Fitting an antibody to the rings and charges of a DUF4237 protein

How do you cover a surface that is greasy in the middle and charged at the edge? That is the problem posed by this site on a DUF4237 domain-containing protein from Nakamurella antarctica. A loop rich in proline and aromatic residues lies near strands bearing phenylalanine and methionine, with arginines and glutamates alongside. A binder has to shield the rings from water without stranding any charges.

The target sequence, which may be a single domain of the protein, is: MFMFRKTKTSSSQFDRLGEDTGRFFYPKGEQLRMRSLPPDAASRPYRTYESTDAPLPEGYSLAQSVIAPWFAQPGGGTQFMVIGPEGYEAQILDLIDAGYLRHV

The starting binder is an antibody Fv: VH: EVQLVESGGGLVQPGGSLRLSCAASGFTSFPYIDHWVRQAPGKGLEWVAGILSEEGWTYYADSVKGRFTISADTSKNTAYLQMNSLRAEDTAVYYCARQNFIGNSGMEYWGQGTLVTVSS VL: DIQMTQSPSSLSASVGDRVTITCRASQDILKTLAWYQQKPGKAPKLLISWASSLQSGVPSRFSGSGSGTDFTLTISSLQPEDFATYYCQQSYTESWTFGQGTKVEIK

Binder residues carry the label VH or VL, and numbering runs sequentially along each chain instead of following an antibody scheme. All the structures and binding outcomes here are computed, not measured.

In the starting model, VH W57 and Y59 lie against target W70 and F71, while VL L30, T32, W50 and Y92 gather around target P69 in the same loop. VH P31 and F101 meet target F24, and VH E54 and E55 form salt bridges with target R23 and R16, respectively. This Fv begins as the current lead, the best so far, from which each design is made and against which it is judged.

VH Y59F, in CDR-H2, is predicted to bind worse. Phenylalanine rests on target W70 and F71 as tyrosine does, while VL W96 gains contact with target W70 and VH W57 loses target L37. Only a hydroxyl has gone, and it has no evident hydrogen bond to the target, so the contacts do not clearly explain the cost.

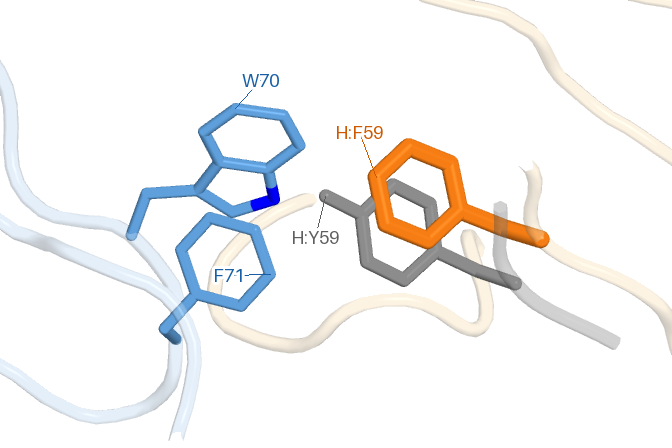
VH Y59F, with the old side chain in gray, the new one in orange and target W70 and F71 in blue. These views use one predicted model apiece and draw its polar contacts as dashes; some don't hold up in repeat predictions, and the text doesn't count them.

With VH W57E, also in CDR-H2, the modelled interface deteriorates sharply. Tryptophan spans target L37, P38, W70 and F71, whereas the glutamate design cannot be placed reliably on the target. A small charged group is probably a poor substitute for a broad ring among such nonpolar neighbors.

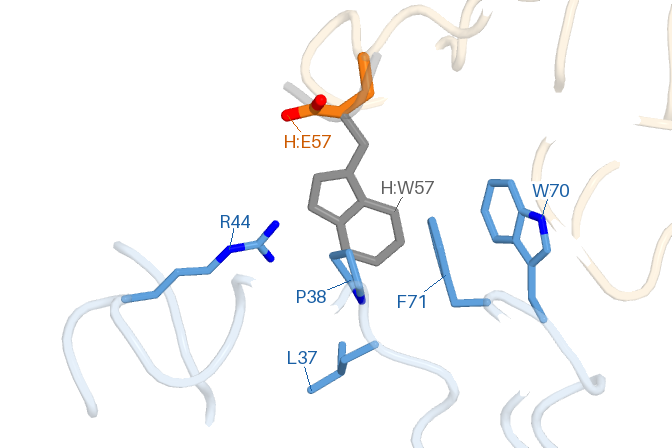
VH W57E among target L37, P38, R44, W70 and F71.

VH E54D shortens an acidic side chain in the same loop and outperforms the current lead in silico. Aspartate keeps the contact and salt bridge with target R23 and remains near the like charge of target E89. Elsewhere, VH I102 picks up target F4. The shorter chain may give up less freedom in pairing with the arginine, though the local contacts show no difference. This design becomes the current lead.

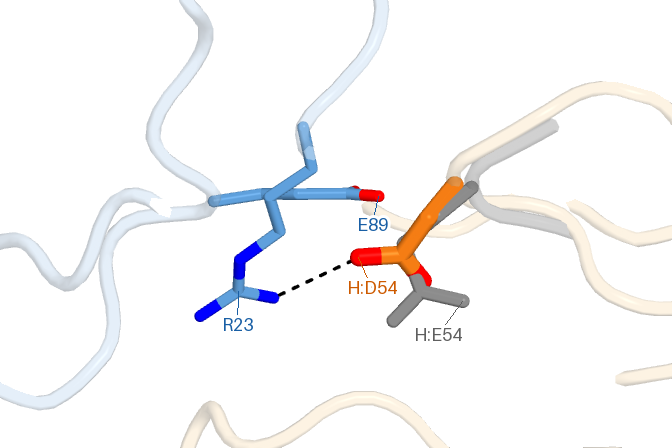
VH E54D beside target R23 and E89.

In CDR-L1, VL L30W is expected to hurt binding badly. Leucine sits against target P69, and with tryptophan the prediction settles on no dependable arrangement. The indole may be too bulky for this edge of the target loop.

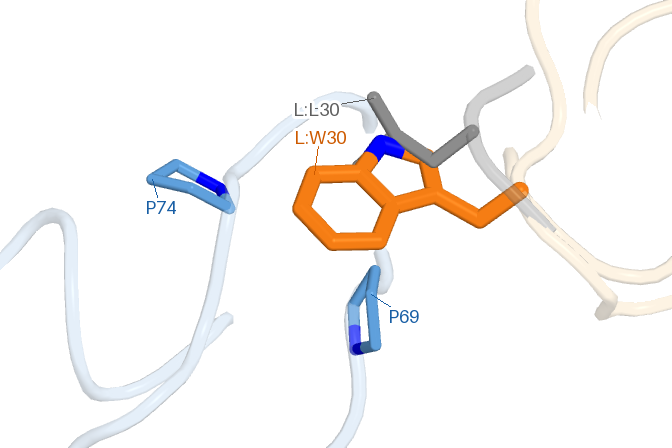
VL L30W near target P69 and P74.

VH S29H, in CDR-H1, underperforms in silico by a wide margin. Histidine retains serine's backbone hydrogen bond to target R23 and adds contact with target I83. Across the interface, however, VH Y59 loses target W70, and the VL Y92 side chain loses its hydrogen bond to target A72. Accommodating the larger residue may shift the Fv on the aromatic loop.

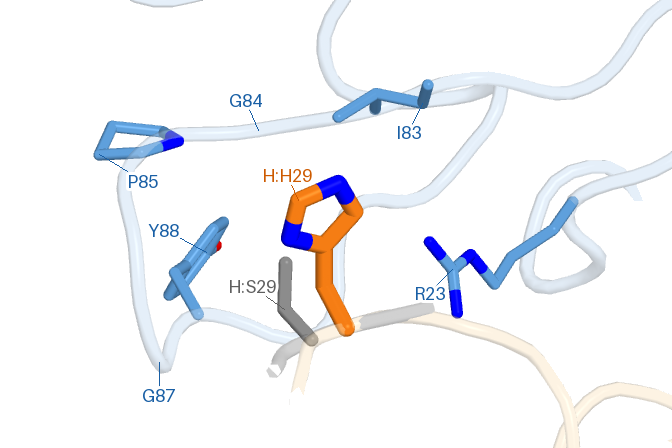
VH S29H with target R23, I83, G84, P85, G87 and Y88.

VL L30N is predicted to bind much worse. Where leucine covers target P69, asparagine leaves the complex without a trustworthy model. It is close to leucine in size but polar, so together with the tryptophan result this suggests that the proline favors a partner both nonpolar and modest in size.

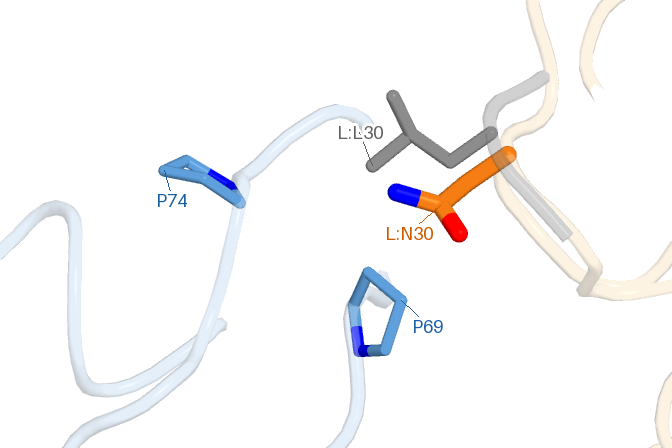
VL L30N near target P69 and P74.

The replacement VL Y92E, in CDR-L3, makes the modelled interface deteriorate severely. Tyrosine lies against target P69 and A72, and its main chain hydrogen-bonds to that of target F71 and A72. No reliable binding geometry emerges with glutamate. It could in principle make the same backbone bonds, so the ring is likely what holds this segment in place.

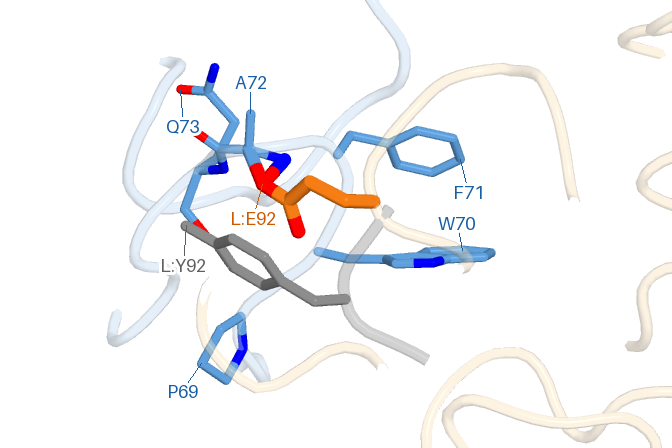
VL Y92E alongside target P69, W70, F71, A72 and Q73.

VH I102L moves a side-chain branch in CDR-H3 and is expected to hurt. In the current lead, isoleucine touches target F2 and F4; leucine keeps F2 but trades F4 for M81. VL W50 also loses target F2, while VH S29 gains target G87. With hydrophobicity nearly unchanged, shape seems to be what matters beside these phenylalanines.

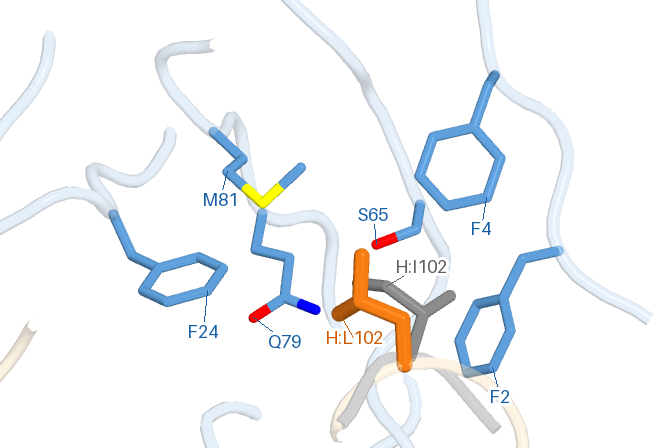
VH I102L with target F2, F4, F24, S65, Q79 and M81.

The CDR-H1 design VH P31F underperforms in silico. Proline contacts target F24 and M81, while phenylalanine keeps M81 and leaves F24 for I83, which VH F30 now touches too. Meanwhile VH F101 loses target W70, and VH I102 loses target F2 and F4. The larger ring appears to find room at the expense of CDR-H3.

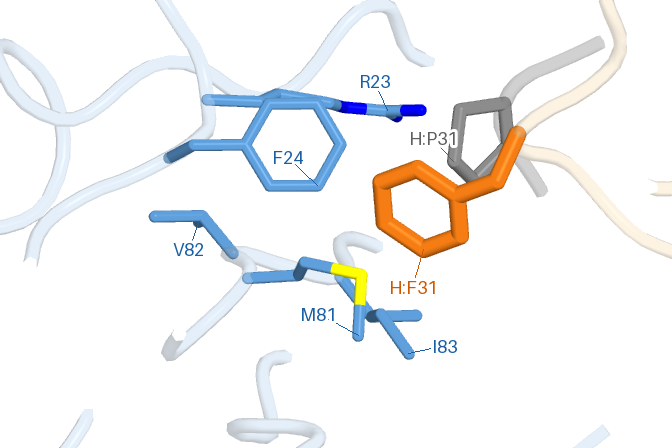
VH P31F beside target R23, F24, M81, V82 and I83.

VL T93R, in CDR-L3, is predicted to bind far worse. Threonine's backbone hydrogen bond to target W70 gives way to a contact between arginine and target A72. VH F101 gains a backbone bond to target W70 and VL W96 reaches target F71, but VH Y59 comes off W70. The long, charged side chain probably disturbs how the target loop is seated.

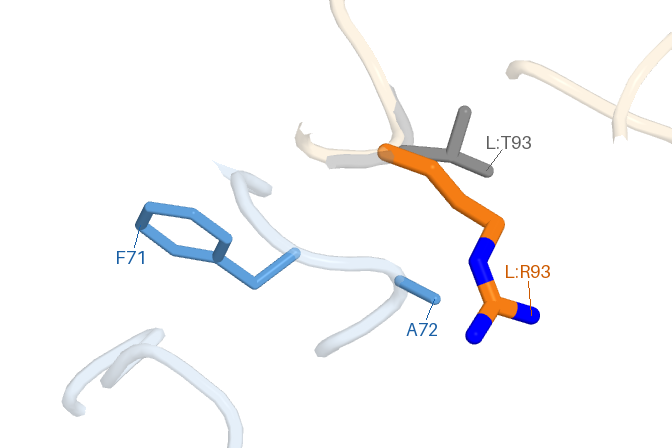
VL T93R next to target F71 and A72.

With VH Y59E, the design underperforms heavily in silico. Tyrosine covers target W70 and F71, and the glutamate version yields no convincing complex. A charge likely suits those rings poorly. Since phenylalanine also falls short, though by less, both ring and hydroxyl seem to count here.

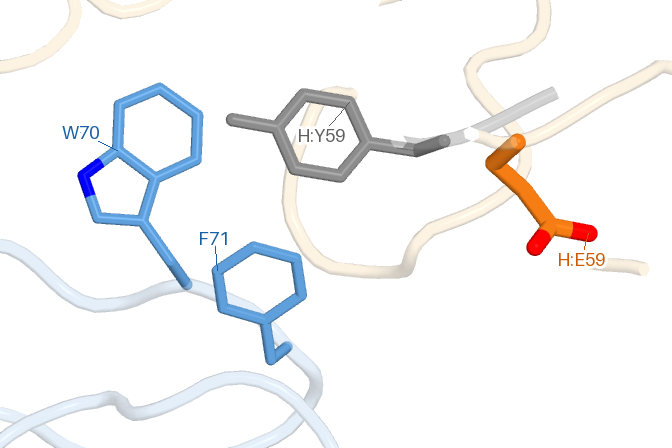
VH Y59E beside target W70 and F71.

VH F101Y adds a hydroxyl in CDR-H3, and the modelled interface improves. Both rings bridge target F24 and W70. The hydroxyl may suit the polar target Q79 nearby, but no new bond appears in this design, so the reason is uncertain. The current lead now carries VH E54D/F101Y.

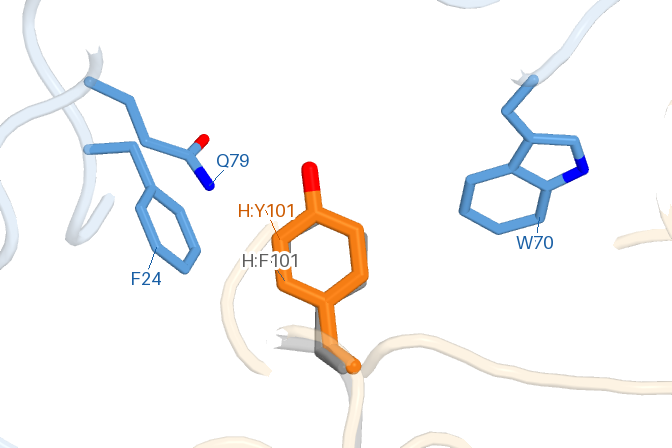
VH F101Y with target F24, W70 and Q79.

Further along CDR-H3, VH G103T is expected to hurt a great deal. Glycine has no consistent target partner, and threonine only grazes target M1. VH F30 and I102 gain target M3, and VH Y101 gains a backbone bond to target W70, but VH I33, W57 and Y59 all lose their contact with that tryptophan. Glycine may permit a loop shape that a branched residue cannot adopt.

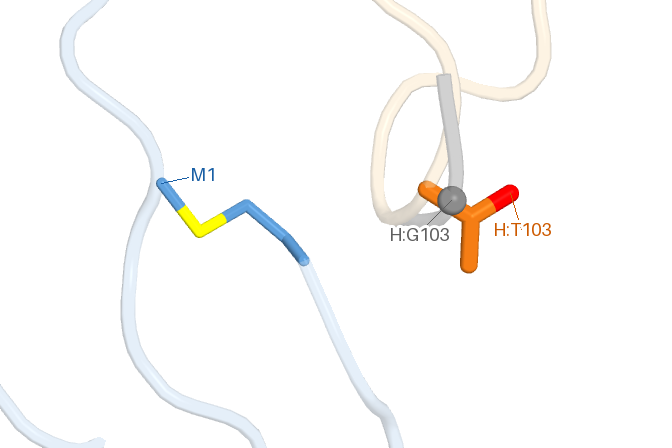
VH G103T near target M1.

VL Y92F leaves predicted binding essentially unchanged. Phenylalanine preserves the contacts with target P69 and A72 and the main-chain bonds to F71 and A72, giving up only the hydroxyl's bond to the A72 backbone. Set beside the glutamate result, this points to the ring as the important part. The current lead keeps its tyrosine.

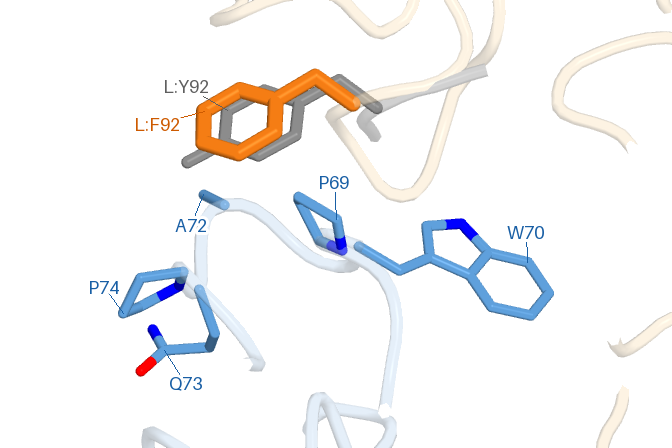
VL Y92F alongside target P69, W70, A72, Q73 and P74.

With VH E55H, in CDR-H2, the modelled interface deteriorates greatly. Glutamate pairs with target R16, hydrogen-bonds to the backbone of target R23 and F24, and leans on F24. The histidine design has no well-defined placement, plausibly because a mostly neutral ring cannot reproduce the carboxylate's polar network.

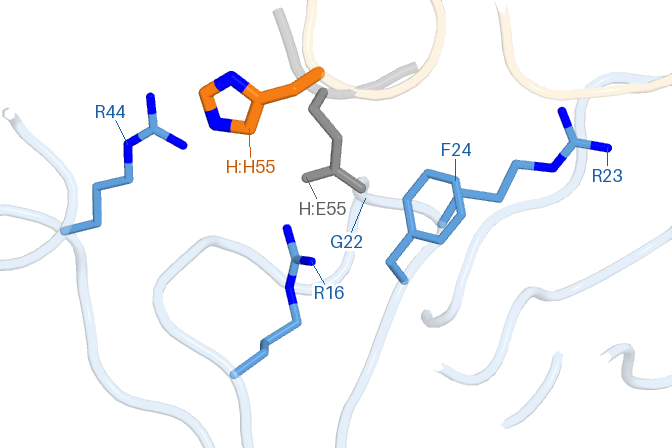
VH E55H, laid onto the earlier design's pose, with target R16, G22, R23, F24 and R44.

VL W96L, in CDR-L3, performs about the same in silico. Tryptophan only brushes target W70, and leucine makes no lasting contact. VH N104 gains a hydrogen bond to the backbone of target P69, while VL W50 loses target A68. The position seems peripheral, and the replacement is not carried forward.

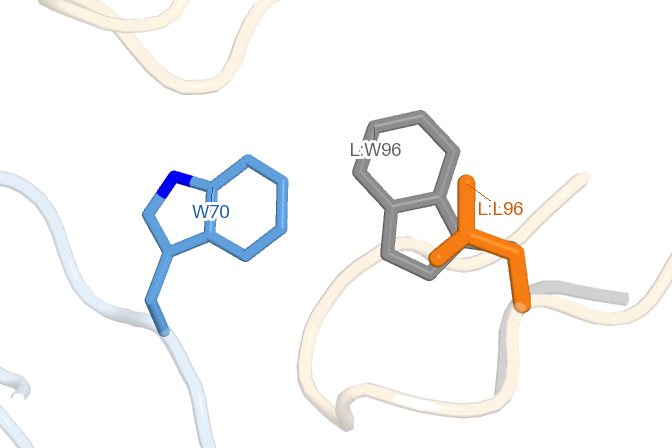
VL W96L near target W70.

VH L52F, in CDR-H2, is predicted to bind better. Leucine does not consistently reach the target, whereas phenylalanine meets target F24, and VH Y101 gains contact with target Q79. The longer, flat side chain probably fills a gap beside the target's ring. The replacement joins the current lead.

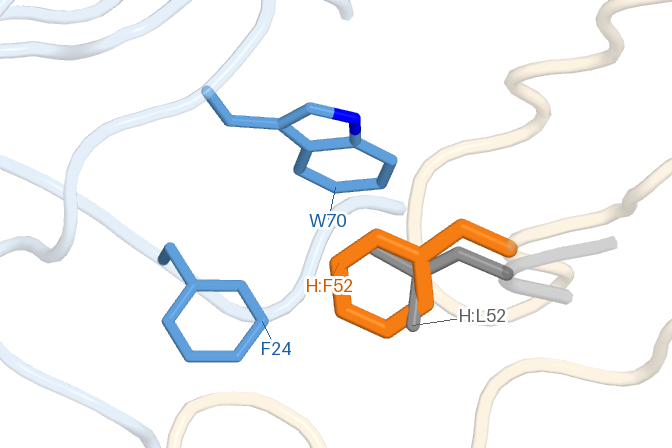
VH L52F with target F24 and W70.

The best design overall is VH L52F/E54D/F101Y, with VL unchanged. It is predicted to bind far better than the start, and its interface is modelled with confidence. In that model, VH Y101 also hydrogen-bonds to target Q79, as does framework residue VH T74 to target E89.

Its sequence is: VH: EVQLVESGGGLVQPGGSLRLSCAASGFTSFPYIDHWVRQAPGKGLEWVAGIFSDEGWTYYADSVKGRFTISADTSKNTAYLQMNSLRAEDTAVYYCARQNYIGNSGMEYWGQGTLVTVSS VL: DIQMTQSPSSLSASVGDRVTITCRASQDILKTLAWYQQKPGKAPKLLISWASSLQSGVPSRFSGSGSGTDFTLTISSLQPEDFATYYCQQSYTESWTFGQGTKVEIK

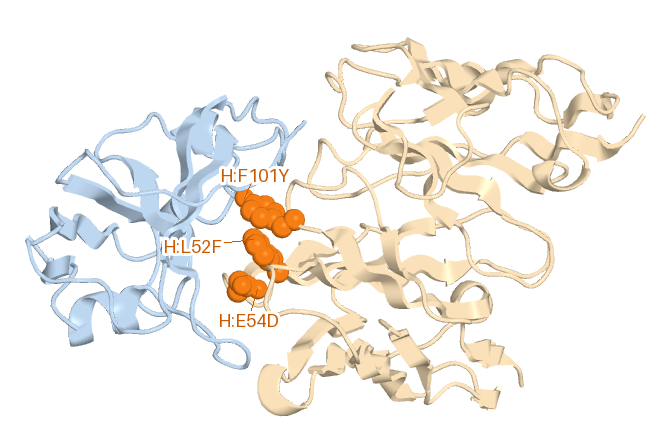
The whole final complex, with the target in pale blue, the binder in pale orange and the side chains of VH L52F/E54D/F101Y as orange spheres.

The predictions favor a binder that meets this target's rings with rings of its own. That means tryptophan at VH 57 and tyrosine at VH 59 over target W70 and F71, phenylalanine at VH 52 against target F24, and tyrosine at VH 101 between F24 and W70. Target P69 is best served by leucine at VL 30 and either tyrosine or phenylalanine at VL 92. At the charged edge, the models prefer aspartate at VH 54 for target R23 and glutamate at VH 55 for target R16 and the nearby backbone.

They disfavor acids in place of the aromatic anchors, loss of the VH 55 carboxylate, and the larger residues tried at VH S29, P31 and G103 and VL L30 and T93. Even the branching of VH I102 is worth preserving, while VL 96 tolerates leucine. In these models, a new contact is a poor bargain when it loosens the packing around target W70.